# Side-chain chemistry of a minibinder against PadR

This site on the negative transcription regulator PadR, from the Terrabacteria group, posed a problem of mixed chemistry. Its helices, strands and loops placed exposed aromatic rings among arginines, lysines and acidic residues. Covering a ring can release ordered water, but covering a neighbouring charge is costly unless a polar partner replaces the water it loses. A binder had to meet both demands on one surface.

The target sequence was: MAVTTLGYALLSLLAVKSYTGYDLGRLMRSPISVFWEARYSQIYPELSRLESQGLVTYQAVTQHDFPDKKIYTITDDGRALLRIWATEPVDPPVIRDELVIKAYSLWMVDPEPAQELFRYHEQYHLAKLQQYEEVQRDLEASPEALNDPTSPTFAQYIILQRDLGFEREYAVWCHWVVERLEQTMRFSSPPIN

The starting minibinder, 90 residues long, was: GELFEALLYAFKYFQPEDVYKMYELAVAKYGNGEDEEDREKVNKIRDLMDEYGDKYDELEDVEDEEEFDRLVKKINKEFREKIKKVVGEN

Here is the predicted structure of the unmutated complex.
Amino acid sequence: MAVTTLGYALLSLLAVKSYTGYDLGRLMRSPISVFWEARYSQIYPELSRLESQGLVTYQAVTQHDFPDKKIYTITDDGRALLRIWATEPVDPPVIRDELVIKAYSLWMVDPEPAQELFRYHEQYHLAKLQQYEEVQRDLEASPEALNDPTSPTFAQYIILQRDLGFEREYAVWCHWVVERLEQTMRFSSPPIN
Amino acid sequence: GELFEALLYAFKYFQPEDVYKMYELAVAKYGNGEDEEDREKVNKIRDLMDEYGDKYDELEDVEDEEEFDRLVKKINKEFREKIKKVVGEN
Repeated sequence: MAVTTLGYALLSLLAVKSYTGYDLGRLMRSPISVFWEARYSQIYPELSRLESQGLVTYQAVTQHDFPDKKIYTITDDGRALLRIWATEPVDPPVIRDELVIKAYSLWMVDPEPAQELFRYHEQYHLAKLQQYEEVQRDLEASPEALNDPTSPTFAQYIILQRDLGFEREYAVWCHWVVERLEQTMRFSSPPIN
Repeated sequence: GELFEALLYAFKYFQPEDVYKMYELAVAKYGNGEDEEDREKVNKIRDLMDEYGDKYDELEDVEDEEEFDRLVKKINKEFREKIKKVVGEN
């Protein structure tokens, strides 16, 4: 059976370090470290499928009052498959953004509610940018992240640059819309004295 | 059948990964099989497994692993009983 994109995301995390299903769930819900969001109800079946295909294995750890804990590790077969997949062609994503649809209709509405909508999104993306800038400072303290292309932290740094750029430009766009609407409001106001 | 009992056993003793494994095996064997009663059981179990997944997804904000394990044990016990009723009804 073909490995899903979630399957490859899990293999990518497990190639760095062994994890439990609980750990993987935390990682894939983290707003700072996630590159593919998934919930526990998606992760657990996928781990079972990867194990059945021989792409991951686990060590069972007995717990006195709880069910056995499984610590997952990628296998040599899993690594080999991931290496091939990592450079396979992929189409550019189709991005659908509801805020852009709303922007298309702003000519139909009062400018003040439109400004509030875009200020909200500006602040959201500035907050995300600040979180990513903290991660950037942490990674830049690591020589491996900056200089060692065979290190997993180098890959994290590459991905982070994409996230920083996206959040920055989105916030800039939202700000520009607010300023543009402000300018049109000034032209509709009569002079005072 | 045999895979329904394996599913009940997984709920009692194993991690969610094992529960989903046994569930998927049972669906594969009985879901499109000739026995209408087994197909009906699988359909009812699908609904319960969706609810089970929803309960797990409610745990996404639990930051203490021991508390997470405790809640998992509780959820597994609850759903084992629900599925046992479906498997035992003919």

All structures and binding effects described here were computed, not measured. Each design was made from the running best, initially the starting sequence, and compared with it.

Design 1. The E63G change, in the loop before binder helix 4, was predicted to be neutral for binding. Binder Glu63 had used its backbone to hydrogen-bond to target Tyr22, and glycine kept that bond. A main-chain contact can survive the loss of a whole side chain, which probably explained the tolerance. The starting design remained the running best.

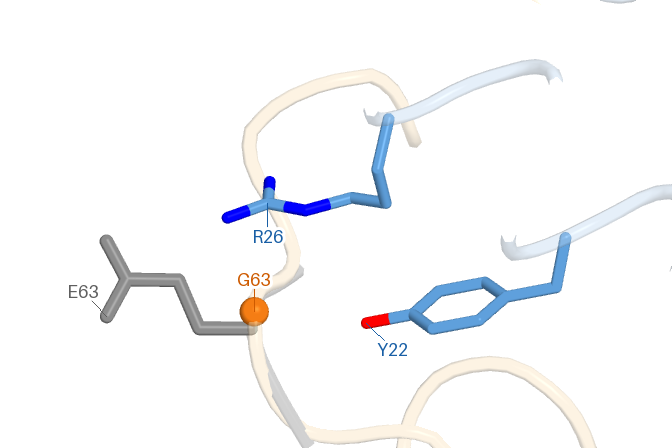
E63G is shown near target Tyr22 and Arg26, with the old side chain in gray, the new residue in orange and target residues in blue. These views use one predicted model apiece and draw its polar contacts as dashes; the description keeps to bonds found in a majority of the models.

Design 2. The F68Y variant's predicted engagement with the target faded sharply. Binder Phe68, on helix 4, had rested against target Tyr22 and Tyr40, whereas the variant could not be placed reliably on the target. Tyrosine adds only a hydroxyl, but that group needs room and a hydrogen-bond partner. It may have been hard to accommodate in this particular sequence, although no trustworthy structure was available to check. The mutation was dropped.

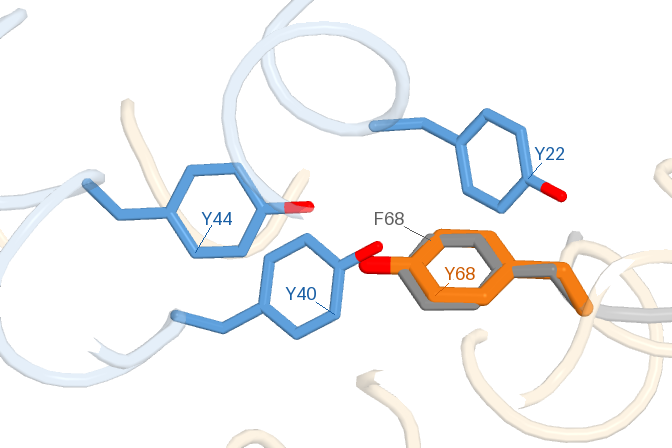
F68Y is laid onto the earlier design's pose beside target Tyr22, Tyr40 and Tyr44.

Design 3. Taken on its own, E66D appeared binding-neutral in the model. Binder Glu66, on helix 4, only grazed target Phe66, and aspartate did the same. Shortening a peripheral side chain by one methylene while keeping its charge apparently mattered little, and the running best was unchanged.

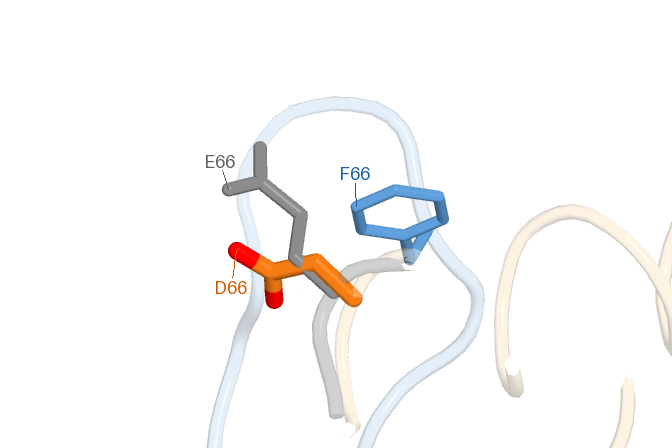
E66D is shown beside target Phe66.

Design 4. The computed binding call for E63H was no change. Binder His63 retained the loop's backbone hydrogen bond to target Tyr22, and it also lay against target Arg26 and hydrogen-bonded to it. Meanwhile, binder Val62 lost its own backbone bond to that tyrosine. The gain and loss may have cancelled, which is a reason to inspect a mutation's neighbours too. Glu63 stayed in the binder.

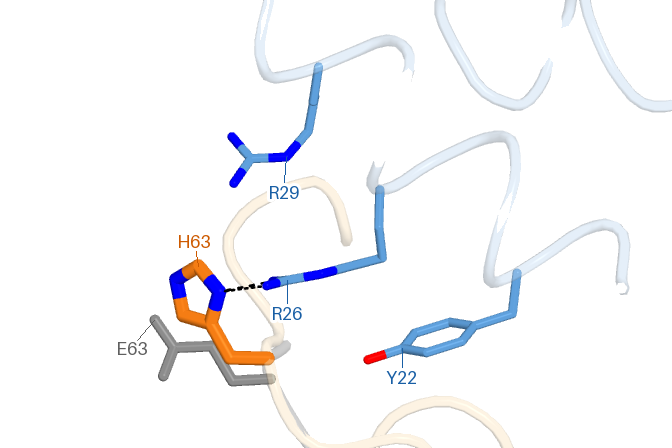
E63H is shown with target Tyr22, Arg26 and Arg29.

Design 5. The D57Y/E65Y change was predicted to hurt binding severely. Binder Asp57, on helix 3, had packed against target Arg39 and formed a salt bridge with it, while hydrogen-bonding to the backbone of target Tyr40 and Ser41 and to the serine's side chain. Binder Glu65, on helix 4, had touched target Tyr22 and paired with target Lys69. The variant had no dependable bound structure. Bulky, neutral rings could hardly reproduce these carboxylate interactions, but the loss could not be assigned to either mutation alone. Neither was kept.

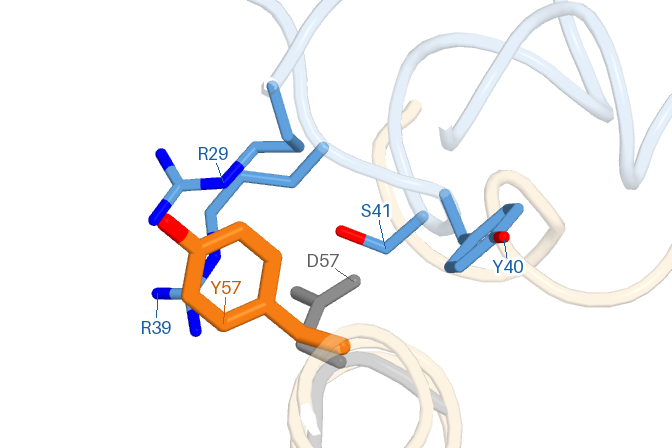
D57Y is laid onto the earlier design's pose among target Arg29, Arg39, Tyr40 and Ser41.

Design 6. The D69Y variant's modelled engagement with the target intensified. On binder helix 4, Asp69 had contacted only target Phe66, while the tyrosine reached target Gln63 and Lys69 as well. A carboxylate is generally a poor cover for an aromatic ring, so the benefit plausibly came from putting a larger, uncharged surface there. This design became the running best.

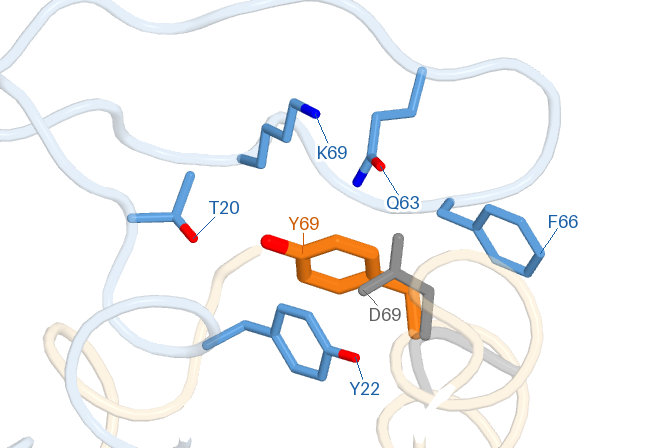
D69Y is shown with target Thr20, Tyr22, Gln63, Phe66 and Lys69.

Design 7. By itself, E65L appeared to disfavor binding in the prediction. Binder Glu65 had mixed surroundings: it leaned on target Tyr22 and formed a salt bridge with target Lys69, but also sat near the like charge of target Asp23. Leucine kept the tyrosine contact and removed both charge interactions. The result suggested that the salt bridge was worth more than relief from the repulsion, and the glutamate was retained.

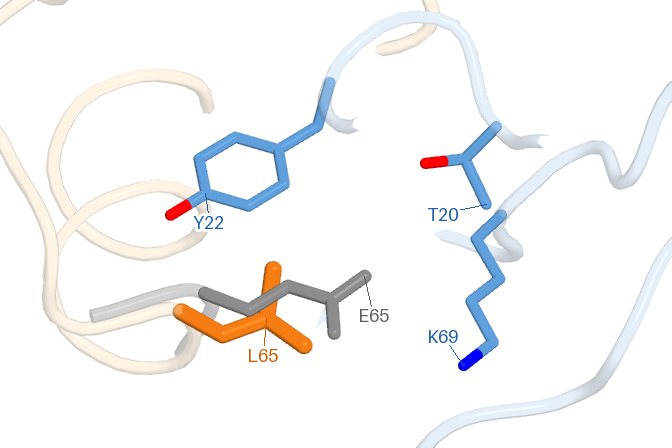
E65L is shown near target Thr20, Tyr22 and Lys69.

Design 8. For Y69L, the predicted binding call was no change. Binder Leu69 still met target Phe66 but gave up the tyrosine's contacts with target Gln63 and Lys69, and binder Arg70 lost its contact with target Phe66. Since leucine did about as well with less reach, the earlier gain probably owed more to replacing aspartate with a hydrophobic group than to those extra partners. The running best kept Tyr69.

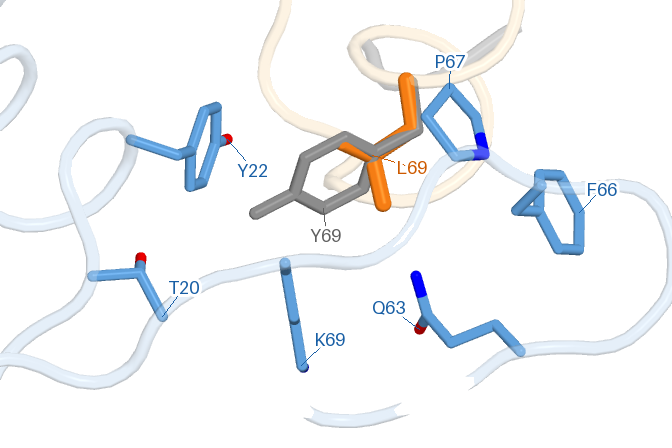
Y69L is shown amid target residues including Gln63, Phe66, Pro67 and Lys69.

Design 9. The P16N/Y69F change was computed to hurt binding greatly. Binder Pro16, at the start of helix 2, had sat against target Tyr44, and binder Tyr69 against target Gln63, Phe66 and Lys69. No reliable arrangement emerged for the variant. Asparagine lacks proline's rigid, nonpolar ring, and binder position 69 had already tolerated leucine, so P16N was the likelier cause, though it was not tested alone. Both mutations were discarded.

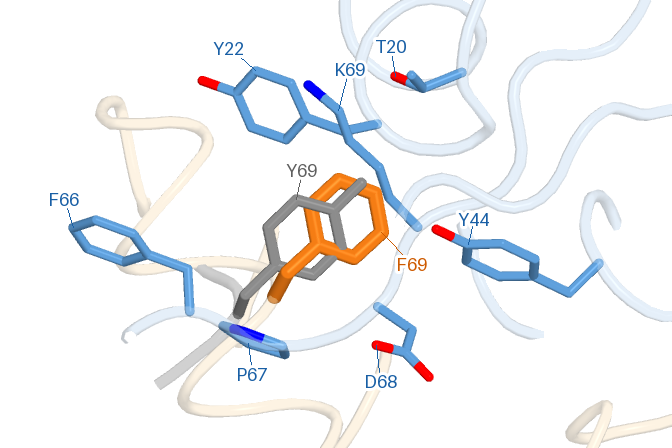
Y69F is shown with target residues including Tyr22, Tyr44, Phe66 and Lys69.

Design 10. The Q15I/Y20M variant's expected engagement with the target fell steeply. Gln15, in a binder loop, had hydrogen-bonded to the backbone of target Pro67 and Asp68 and lain along target Asp68 and Lys69. Binder Tyr20, on helix 2, had covered target Tyr44 and Pro45. Isoleucine cannot make side-chain hydrogen bonds, and methionine offers no flat ring, so either could have contributed. The variant's position on the target was too uncertain to read new contacts, and the running best stood.

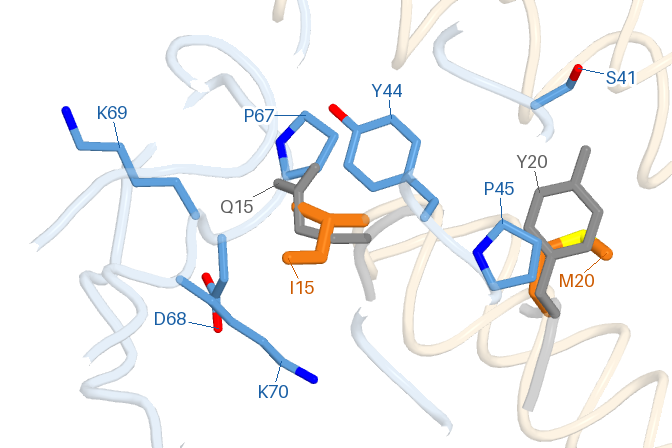
Q15I/Y20M is shown with target residues including Tyr44, Pro45, Pro67 and Asp68.

Design 11. Taken as a pair, F14G/K73F appeared to favor binding strongly in the model. On binder helix 4, Lys73 had hydrogen-bonded to the backbone of target Asp65, whereas Phe73 settled against target Phe66 and Pro67. Binder loop residue 14 only brushed target Pro67, whether as phenylalanine or glycine. Binder Glu66 and Tyr69 both lost contact with target Phe66, as though the new ring had taken over that surface. Aromatic rings pack well against phenylalanine and proline, making K73F an attractive explanation, but a contribution from F14G could not be excluded. Both mutations entered the running best.

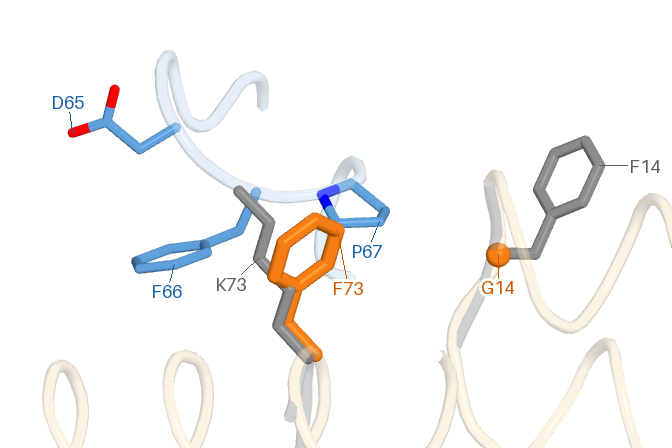
F14G/K73F is shown beside target Asp65, Phe66 and Pro67.

Design 12. The modelled binding call for D64N was no change. This binder loop residue made only glancing contact with target Tyr22 as either acid or amide, so its charge seemed unimportant. Binder Gln15 also stopped packing against target Asp68, without evident cost. The mutation was not carried forward.

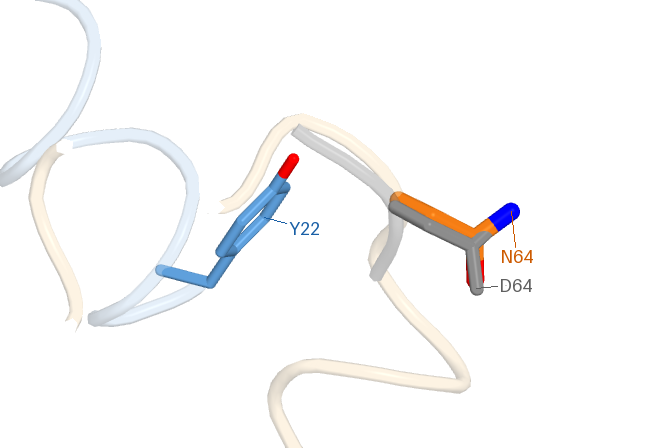
D64N is shown near target Tyr22.

Design 13. The G53V change was predicted to hurt binding badly. Binder Gly53, on helix 3, had scarcely reached target Ser41, while valine pressed against it. Binder Tyr56 also gained contact with target Tyr40, and binder Val62 a backbone hydrogen bond to target Tyr22. These additions did not explain the loss. One possibility was that a branched side chain crowded a spot where the two proteins needed to approach closely. Glycine was kept.

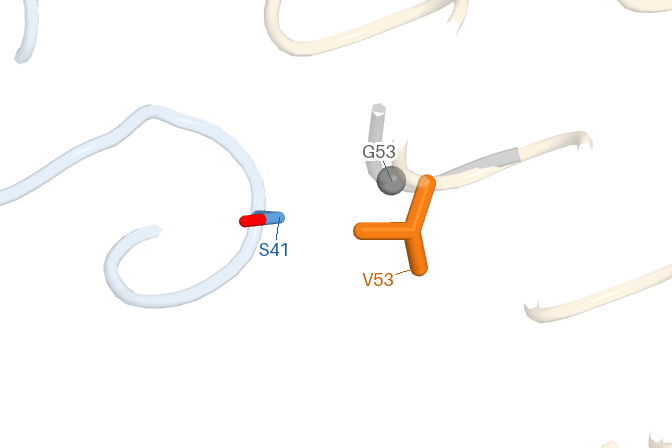
G53V is shown beside target Ser41.

Design 14. The Y20R variant's computed engagement with the target faded. Binder Arg20 still reached target Pro45 but lost the tyrosine's contact with target Tyr44. Nearby, binder Gln15 lost packing against target Asp68 and Lys69, as did binder Glu17 against target Tyr72, while binder Tyr56 and Glu60 gained contact with target Tyr40. A flexible, charged chain was probably a poor substitute for tyrosine on this largely nonpolar patch. The running best was unchanged.

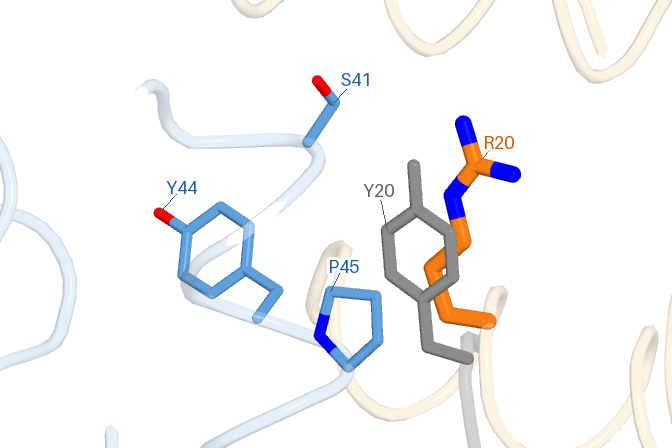
Y20R is shown with target Ser41, Tyr44 and Pro45.

Design 15. Taken on its own, Y20F appeared to disfavor predicted binding. Binder Phe20 covered target Tyr44 and Pro45 just as tyrosine had, and binder Tyr69 regained contact with target Phe66, so the contacts offered no explanation. Together with the arginine result, this suggested that the position preferred both the ring and its hydroxyl, even though no hydrogen bond from that hydroxyl to the target was seen. The binder kept Tyr20.

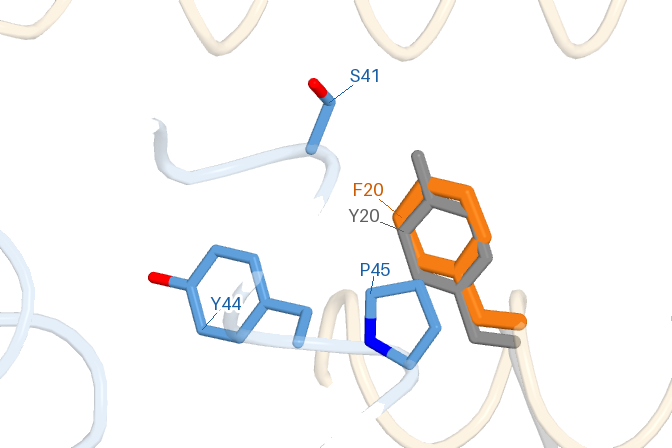
Y20F is shown with target Ser41, Tyr44 and Pro45.

Design 16. The binding prediction for F73H was no change. Binder His73 lay against target Phe66 and Pro67 as phenylalanine had. Elsewhere, binder Glu60 picked up packing against target Arg39, and binder Tyr69 against target Tyr22. A flat ring may therefore have mattered more here than strong hydrophobicity. Phe73 remained in the running best.

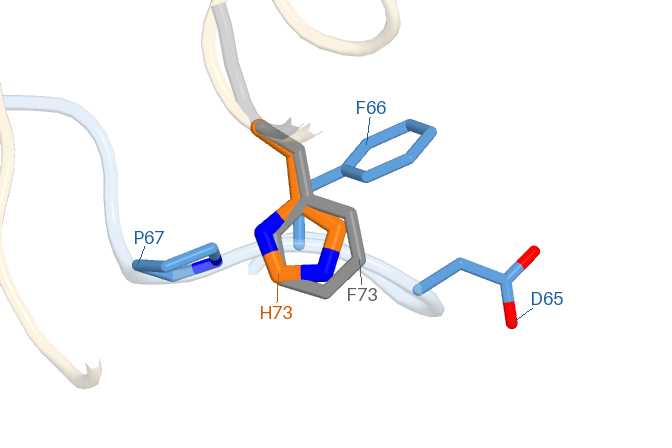
F73H is shown beside target Asp65, Phe66 and Pro67.

Design 17. The Y56L change was predicted to help binding. Binder Tyr56, on helix 3, had rested on target Tyr44 in the starting design, but in the running best it merely skimmed target Tyr40. Leucine lightly touched both rings. Binder Val62 gained a backbone hydrogen bond to target Tyr22, while binder Gln15 lost packing against target Asp68 and Lys69. Such light direct contacts did not settle the cause, though the smaller side chain may have let the helix seat more comfortably. This design became the running best.

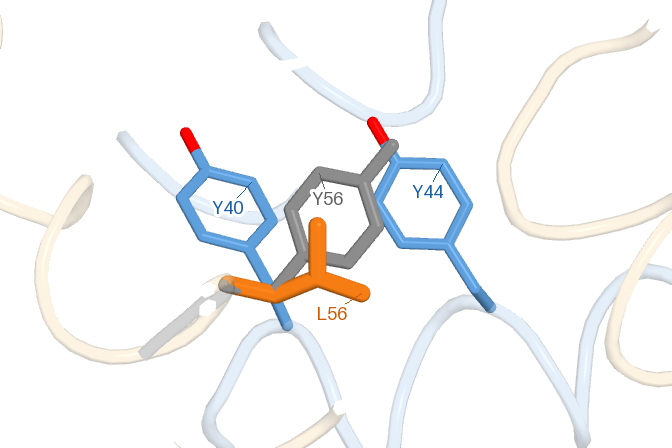
Y56L is shown near target Tyr40 and Tyr44.

Design 18. With F68Y made in this newer background, predicted engagement with the target remained steady. Binder Phe68 now lay against target Tyr22, Tyr40 and Tyr44. Tyrosine kept the first two contacts and hydrogen-bonded to the third residue. The same mutation had been very damaging in design 2, so its effect depended on the surrounding sequence. Perhaps the intervening mutations let the hydroxyl find a partner that repaid the cost of burying it. The phenylalanine was retained.

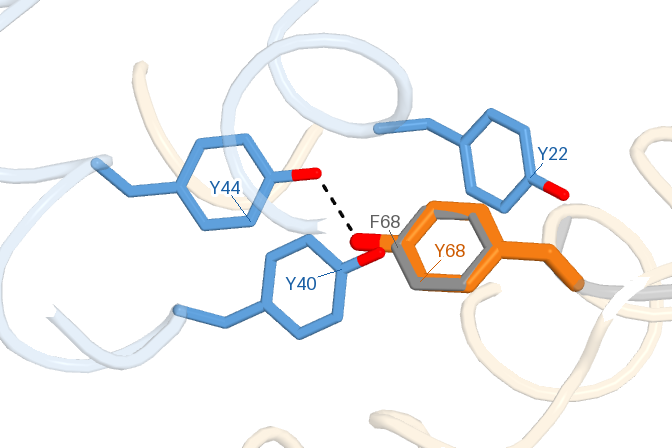
F68Y is shown among target Tyr22, Tyr40 and Tyr44.

The best design overall was design 17, which carried F14G/Y56L/D69Y/K73F, had a confidently modelled interface and ranked far above the start in predicted binding.

Its sequence was: GELFEALLYAFKYGQPEDVYKMYELAVAKYGNGEDEEDREKVNKIRDLMDEYGDKLDELEDVEDEEEFYRLVFKINKEFREKIKKVVGEN

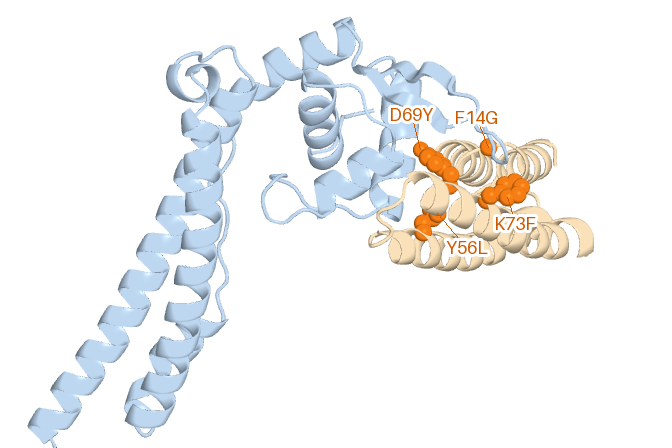
The whole final complex is shown with the target in pale blue, the binder in pale orange and the side chains that differ from the start as orange spheres.

The predictions favored a binder that laid uncharged side chains from helix 4 along the target loop containing Phe66 and Pro67. Tyrosine or leucine served at binder position 69, and a phenylalanine or histidine ring at 73, both rings tested only with glycine at 14. Beside the target's cluster of tyrosines, the models favored leucine over tyrosine at binder position 56, and phenylalanine was the safer choice at 68. Over target Tyr44 and Pro45, they preferred binder Tyr20 to either arginine or phenylalanine.

Around these patches, the favored design matched the target's polar groups. Binder Glu65 paired with target Lys69 and fared better than leucine. Binder Asp57 engaged target Arg39 and Ser41, binder Gln15 held the target's loop backbone, and binder Pro16 covered target Tyr44, although the evidence for keeping these three came only from double mutations. Binder Asp18, Lys21, Glu24 and Glu60 formed salt bridges with target Lys70, Glu51, Arg49 and Arg29, respectively, but were never varied. Binder positions 63, 64 and 66 tolerated the substitutions tried. The predictions argued against putting valine's bulk at binder Gly53, leaving an acid at binder position 69, or trading paired charges for neutral bulk.